# Changing a minibinder against D,D-heptose 1,7-bisphosphate phosphatase

The target was D,D-heptose 1,7-bisphosphate phosphatase from Flavobacteriia.

Target sequence: MLINKWGIDNTWTLFLDRDGVINERIFGGYVTKISEFVFLENSVQAIATLSNFFGLTFVVTNQQGIGKGIMTEGNLLDIHTYMCNEIVKNGGMINKCFFASNLIGDENDFRKPKPKMGELAKFEFPKVNFERSLMVGDTDTDIEFGKNLGMRTVRIKTEEPIGIEADLTVSSLFELSKIFFYEV

Starting binder: MEELIEFVVSIVERILEAVREGDNREVAEELHDEFWERIDEVENPEEKRVIIRGYLSVLKEARGKSEEEQEALVEAFREKLREELEEIERQ

The two are predicted to dock like this:
Amino acid sequence: MLINKWGIDNTWTLFLDRDGVINERIFGGYVTKISEFVFLENSVQAIATLSNFFGLTFVVTNQQGIGKGIMTEGNLLDIHTYMCNEIVKNGGMINKCFFASNLIGDENDFRKPKPKMGELAKFEFPKVNFERSLMVGDTDTDIEFGKNLGMRTVRIKTEEPIGIEADLTVSSLFELSKIFFYEV
Amino acid sequence: MEELIEFVVSIVERILEAVREGDNREVAEELHDEFWERIDEVENPEEKRVIIRGYLSVLKEARGKSEEEQEALVEAFREKLREELEEIERQ
Repeated sequence: MLINKWGIDNTWTLFLDRDGVINERIFGGYVTKISEFVFLENSVQAIATLSNFFGLTFVVTNQQGIGKGIMTEGNLLDIHTYMCNEIVKNGGMINKCFFASNLIGDENDFRKPKPKMGELAKFEFPKVNFERSLMVGDTDTDIEFGKNLGMRTVRIKTEEPIGIEADLTVSSLFELSKIFFYEV
Repeated sequence: MEELIEFVVSIVERILEAVREGDNREVAEELHDEFWERIDEVENPEEKRVIIRGYLSVLKEARGKSEEEQEALVEAFREKLREELEEIERQ
């Protein structure tokens, strides 16, 4: 099978997009508080499975709502604390959530597809090896981010346009976790 | 307590058997789904976490092992799970 040919084990790092992968997107807006954060069906179970195969699991998320003044960094931290606590309760783990708060066009740009959030992850966690890493996202931006860093890429198929080919496309994080359950 | 432990151990044993027989992926998926359905009924979060992590860990460790090695891993898993759950209930 394709994934077990990649040789994934606990030396590998998992990078997850948040919106459209872990939680439901808000059409035309941002998740700004816990009550607006809705886990996608079985995403918590999926992360429990996936994070137990990888040595490290991170979230990397573009959150321009902070730069736009729609929400605060504190609001985001509250959301991520809630998200991570629910995941831990169900046997999973997120080692750290990285986010880009800047506006599109800012000189110091942390936003995917630029590699800065991945570089920060490696700086903070030196055992990260991008060639032994998997980026999972639902947008071309996510796939480009993974490719820019030399990662394996998985696309979660959503309503987002597809213009860049990922190494694998699946319908959900849960479907991906079942593939790992059987193959890895 | 013992009922839950034996349920989880039974699911592990049946998944390992299905994987060893090959083309039984659909059976293994159904068993994995049954595990999650039952575990969602567990109210104590610490017990839930221990069971889920143990379940996933033993299946990962047992993958590709001989039947005899898998039986030994399952036996160790049963005992470790019992010890951990009993410790949680004493708190």

All structures and binding effects here were computed, not measured, and may be mistaken.

## 1. Candidate R49K

Binder Arg49, on helix 3, grazed target Val88, Lys89 and Gly91. The verdict on R49K was essentially unchanged predicted binding, so the starting design remained the reference. Lysine rested against Val88 and Gly91, suggesting that either long, positive side chain could serve here.

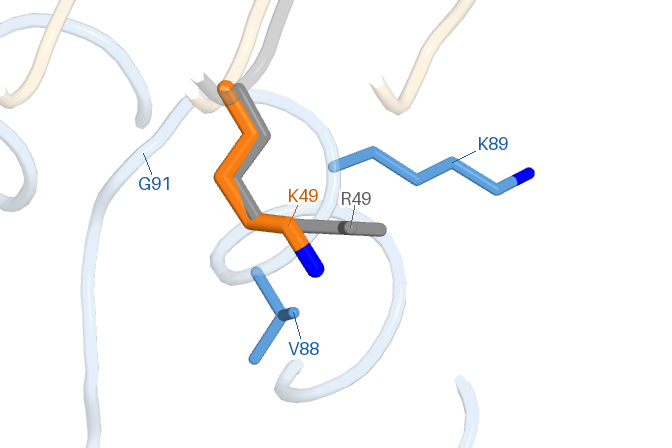
R49K beside target Val88, Lys89 and Gly91, with the old side chain gray, the new one orange and target residues blue. The close-ups each come from a single predicted structure, whose polar contacts are dashed; a bond that most other predictions lack is treated as absent in the text.

## 2. Candidate W36F

Binder Trp36, on helix 2, lay against target Gln45 and Ala48. W36F went down as a predicted improvement and became the reference.

Phenylalanine kept both partners. Binder Lys48 gained a hydrogen bond to the backbone of target Lys89, and binder Ile52 reached target Asn52, although some other contacts were lost. The smaller ring may have let the neighboring helix settle differently.

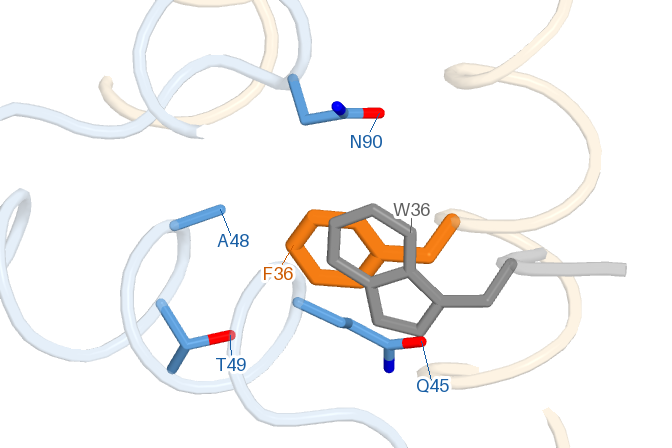
W36F with target Gln45, Ala48, Thr49 and Asn90.

## 3. Candidate N24W

Binder Asn24, on helix 2, only brushed target Tyr182. N24W was predicted to make the binder bind worse and was dropped. Tryptophan pressed against Tyr182, but binder Asp23 lost its hydrogen bond to that tyrosine and binder Ala28 lost its packing there. The bulky ring probably displaced useful neighbors.

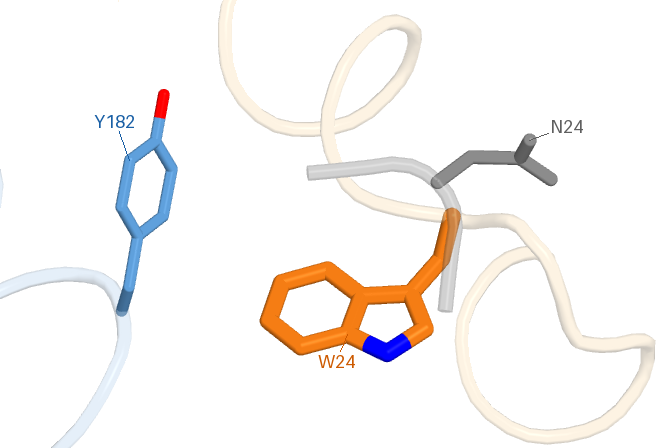
N24W with target Tyr182.

## 4. Candidate V19I+N24L+A28M+F36M

Binder Val19 (helix 1) and Asn24 skimmed target Tyr182. On helix 2, binder Ala28 met target Phe181 and Tyr182, while binder Phe36 met target Gln45 and Ala48. The verdict on these changes was reduced predicted binding, and the reference stood.

Ile19 and Leu24 made no lasting contact, Met28 kept only Tyr182, and Met36 touched its patch lightly. Losing the ring may have mattered, but no change was tested alone.

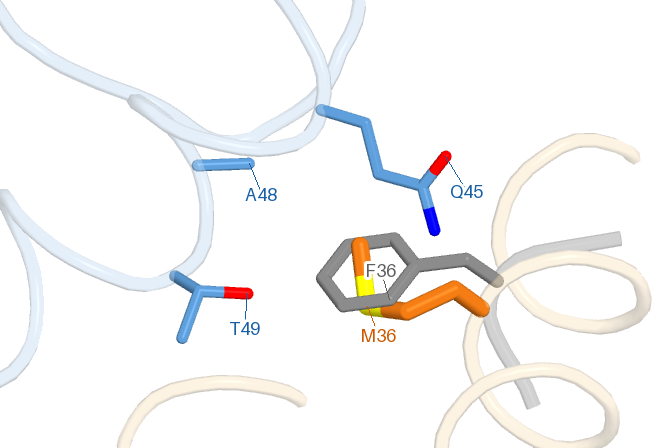
F36M with target Gln45, Ala48 and Thr49.

## 5. Candidate K80R

Binder Lys80, on helix 4, had no persistent target contact. K80R registered as about level with the reference in predicted binding and was not kept. Arginine found no partner either, as expected for a charge-preserving swap away from the interface.

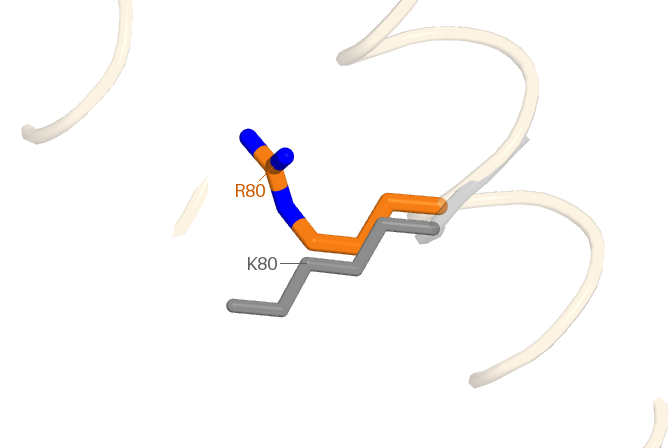
K80R, with no target residue near enough to draw.

## 6. Candidate L56I

Binder Leu56, on helix 3, sat against target Thr49 and Phe53. L56I made the modelled binding worse, so leucine stayed.

Isoleucine retained both partners and added target Asn52, but binder Ile52 lost its packing against Asn52 and target Gly91. Branching closer to the backbone may have disturbed the fit one helical turn away.

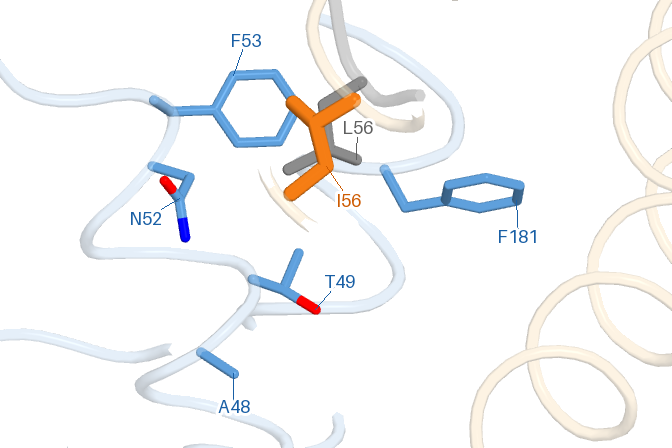
L56I with target Ala48, Thr49, Asn52, Phe53 and Phe181.

## 7. Candidate L59I

Binder Leu59, on helix 3, made glancing contact with target Phe181. The computed verdict on L59I was reduced binding, and it was set aside.

Isoleucine engaged Phe181 more fully, yet binder Phe36 lost target Ala48 and binder Ile52 lost target Asn52. A local gain apparently came at the expense of packing elsewhere.

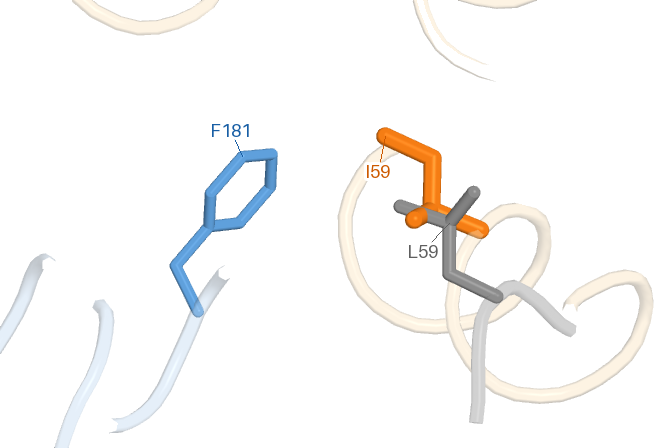
L59I with target Phe181.

## 8. Candidate N24D+R25W+E29Y+L59R

On helix 2, binder Arg25 lay against target Tyr182 and formed a salt bridge with Glu183, while binder Glu29 contacted target Lys178 and Phe181. Binder Asn24 and Leu59 grazed Tyr182 and Phe181, respectively. The combination was a large predicted regression from the reference and was discarded.

No reliable bound arrangement emerged. Removing a salt bridge and placing charges beside aromatic rings were plausible causes, but could not be separated.

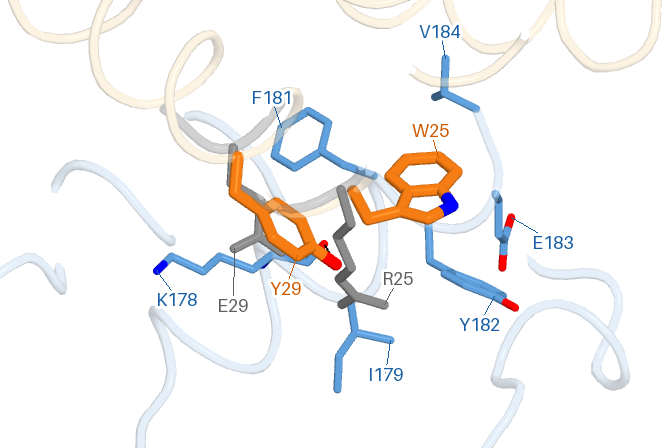
R25W+E29Y with target residues including Lys178, Phe181, Tyr182 and Glu183.

## 9. Candidate A28D

Binder Ala28 nestled against target Phe181 and Tyr182. A28D was predicted to weaken binding, so alanine remained. Aspartate scarcely reached either ring, and binder Arg25 lost its salt bridge to target Glu183. A carboxylate is costly to remove from water, which probably made it a poor match for this aromatic patch.

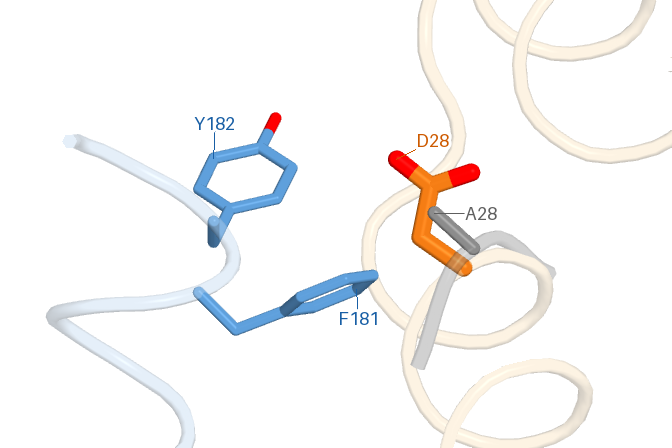
A28D with target Phe181 and Tyr182.

## 10. Candidate V19F+F36N+I52S+Y55H

Binder Phe36 covered target Gln45 and Ala48, and binder Ile52, on helix 3, covered target Ala48, Asn52 and Gly91. Binder Val19 and Tyr55 lightly touched target Tyr182 and Phe181, respectively. The verdict was greatly reduced predicted binding, and none of the changes was kept.

The binder could not be placed with confidence. Replacing two hydrophobic side chains with smaller polar ones likely removed important packing, though the other changes may have contributed.

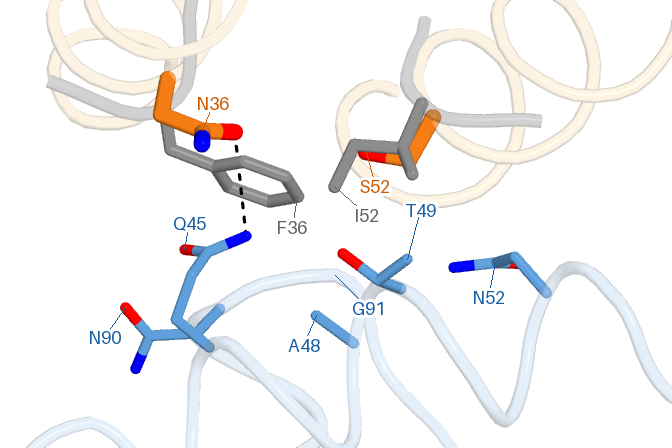
I52S+F36N with target Gln45, Ala48, Thr49, Asn52, Asn90 and Gly91.

## 11. Candidate D23G+R53K+A76E+E79R

Binder Asp23, in a loop, leaned on and hydrogen-bonded to target Tyr182. Binder Arg53, on helix 3, hydrogen-bonded to target Asn52, while Ala76 and Glu79 on binder helix 4 had no stable target partners. This candidate counted as a predicted regression, leaving the reference in place.

Gly23 bonded to Tyr182 through its backbone but lost the packing, Lys53 only brushed Asn52, and the helix 4 positions stayed unengaged. Either diminished contact could have contributed.

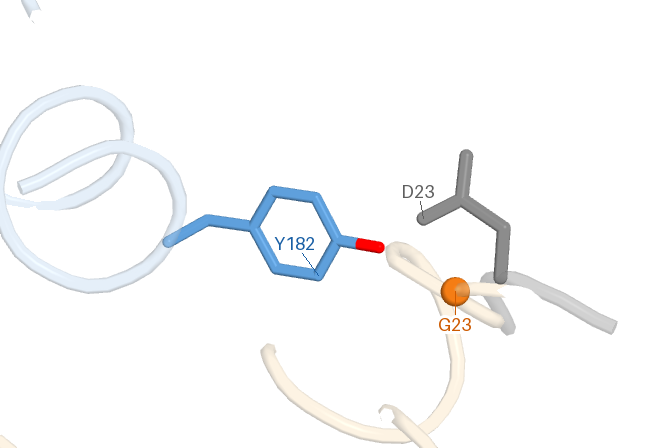
D23G with target Tyr182.

## 12. Candidate I52D

Binder Ile52 rested on target Ala48, Asn52 and Gly91. I52D made predicted binding far worse and was rejected. No dependable complex was obtained. Alanine and glycine offer a close-fitting surface with no countercharge, so burying aspartate there was probably expensive.

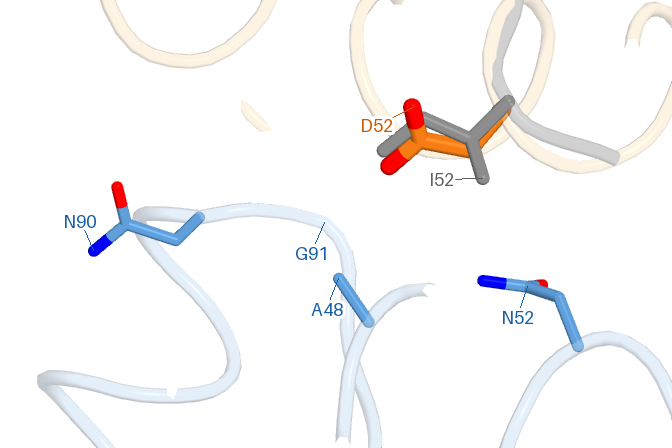
I52D laid onto the earlier design's pose, with target Ala48, Asn52, Asn90 and Gly91.

## 13. Candidate I15L+D40G+R53K+K60H

Binder Ile15 (helix 1) contacted target Phe181, and binder Asp40 (helix 2) grazed target Asn90. On binder helix 3, Arg53 hydrogen-bonded to target Asn52, and Lys60 to the backbone of target Val184. The verdict was improved predicted binding, and all four changes entered the reference.

Leu15 lay against target Tyr182, Gly40 had no lasting contact, Lys53 rested on Asn52, and His60 skimmed target Ile3, Ile8 and Phe53. Binder His32 and Phe35 gained packing against target Phe174 and Phe181, respectively. Binder Glu29 replaced Asp33 in a salt bridge to target Lys178, while binder Asp23 and Arg25 lost polar contacts.

Better aromatic packing may have outweighed those losses. No single change could be credited, and R53K had also appeared in candidate 11, which fared worse.

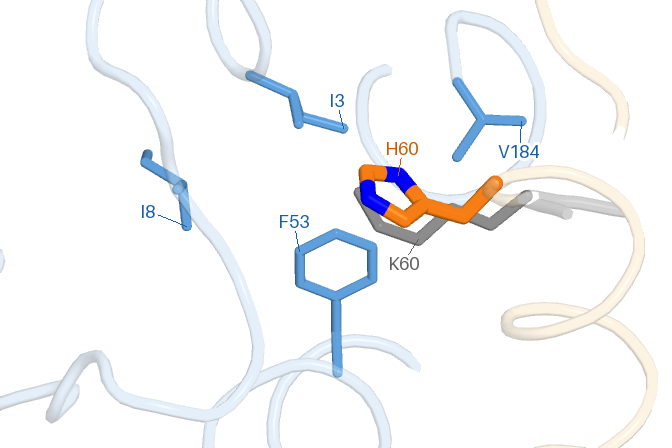
K60H with target Ile3, Ile8, Phe53 and Val184.

## 14. Candidate F36Y+L56Y+L59V+H60K

Binder Phe36 now met target Gln45 and Phe181, binder Leu56 met target Thr49, Asn52 and Phe53, and binder Leu59 met target Val184. Binder His60 grazed target Ile3, Ile8 and Phe53. The set marked a large predicted step back from the reference and was dropped.

Tyr36 hydrogen-bonded to Thr49, Tyr56 traded Asn52 for Phe181 and Val184, Val59 kept Val184, and Lys60 brushed target Asp9 and Val184. However, binder Leu15 lost target Tyr182, and the salt bridge to target Lys178 reverted to binder Asp33. The two tyrosines may have crowded the interface.

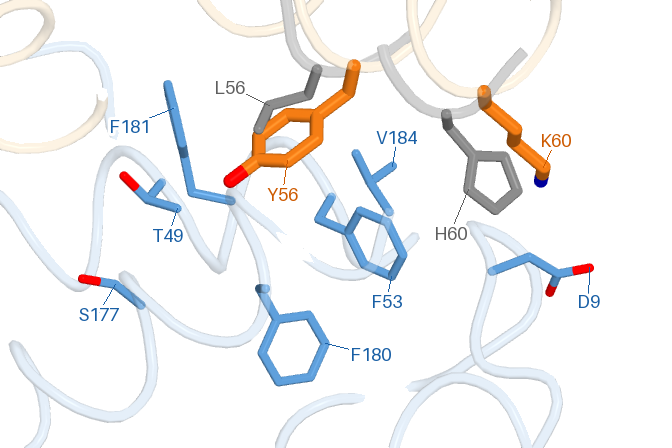
L56Y+H60K with target residues including Asp9, Thr49, Phe53, Phe181 and Val184.

## 15. Candidate V50A

Binder Val50, on helix 3, made no sustained target contact. V50A was predicted to make the binder bind better, and this candidate became the reference. Alanine did not engage the target either, so the contacts did not explain the gain.

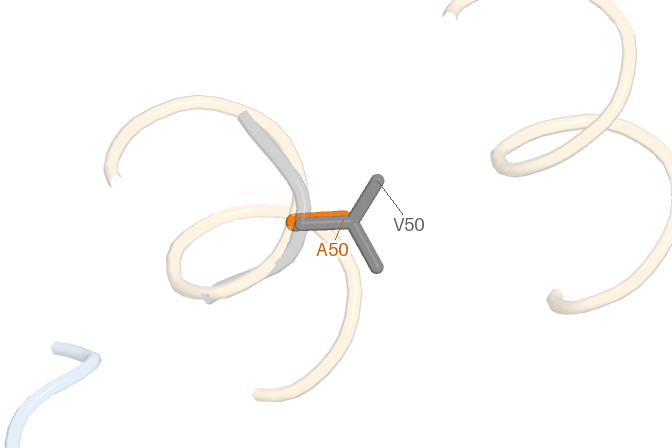
V50A, with no target residue close enough to show.

## 16. Candidate K53L

Binder Lys53 lay along target Asn52. The verdict on K53L was sharply reduced predicted binding, so lysine stayed. The complex could not be modelled confidently. Since arginine and lysine had both been accommodated, this position seemed to favor a long, flexible side chain with a positive tip.

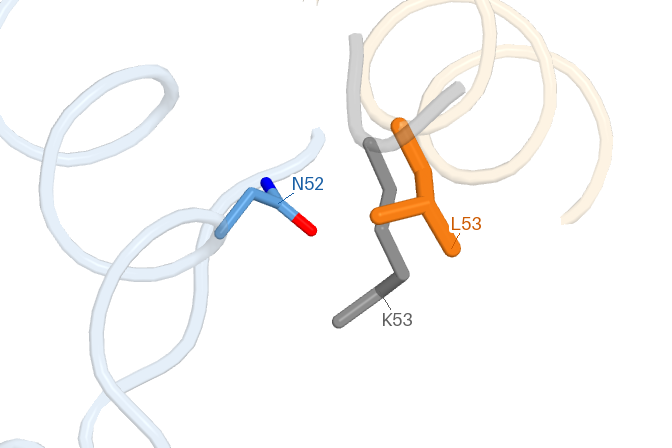
K53L with target Asn52.

## 17. Candidate L15M

Binder Leu15 sat against target Tyr182. L15M came in far below the reference in predicted binding and was not adopted.

Methionine contacted target Phe181 instead. Despite some gains elsewhere, binder Val19 lost target Val184, and binder His32 lost target Phe174 and Lys178. Ile15 had also touched Phe181, so the wider rearrangement was a likelier cause than that contact alone.

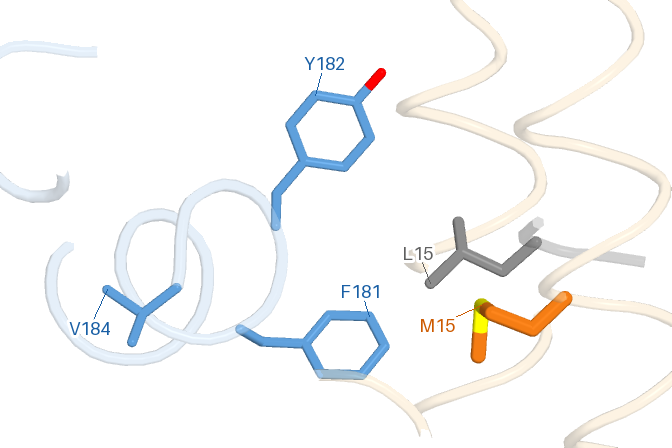
L15M with target Phe181, Tyr182 and Val184.

## The resulting design and its lessons

The best design was candidate 15, carrying I15L+W36F+D40G+V50A+R53K+K60H. Its predicted binding was far better than that of the start, and its interface was modelled with confidence.

Final binder: MEELIEFVVSIVERLLEAVREGDNREVAEELHDEFFERIGEVENPEEKRAIIKGYLSVLHEARGKSEEEQEALVEAFREKLREELEEIERQ

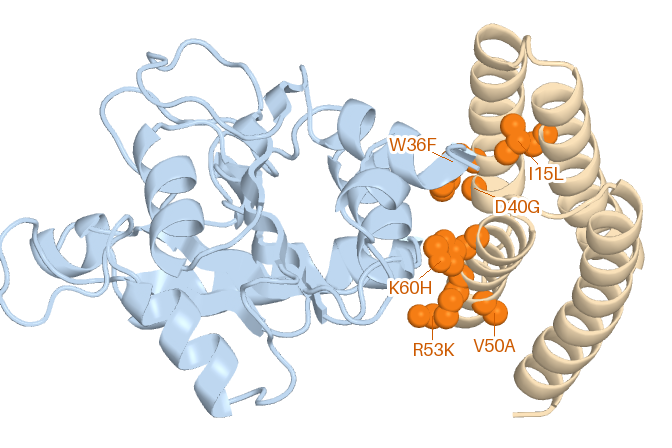
The whole final complex, with the target pale blue, the binder pale orange and side chains that differ from the start as orange spheres.

The predictions favored closely fitted, largely nonpolar cover for the target's C-terminal end. Binder Leu15 and Ala28 met target Tyr182, binder His32, Phe35, Phe36 and Tyr55 surrounded target Phe181, and binder Leu16 and Val19 met target Val184. Binder Glu29 added a salt bridge to target Lys178, and binder Arg63 a hydrogen bond to target Asn4.

Against target Ala48, Thr49, Asn52 and Phe53, the predictions favored hydrophobic Ile52 and Leu56 on the binder, with a long, positive side chain at 53. Phenylalanine was preferred over tryptophan at binder position 36, and alanine over valine at 50.

They argued against aspartate at binder positions 28 and 52, tryptophan at 24, leucine at 53 and methionine at 15. Even isoleucine at 56 or 59 was disfavored: on this target, a new contact often came at the cost of the surrounding fit.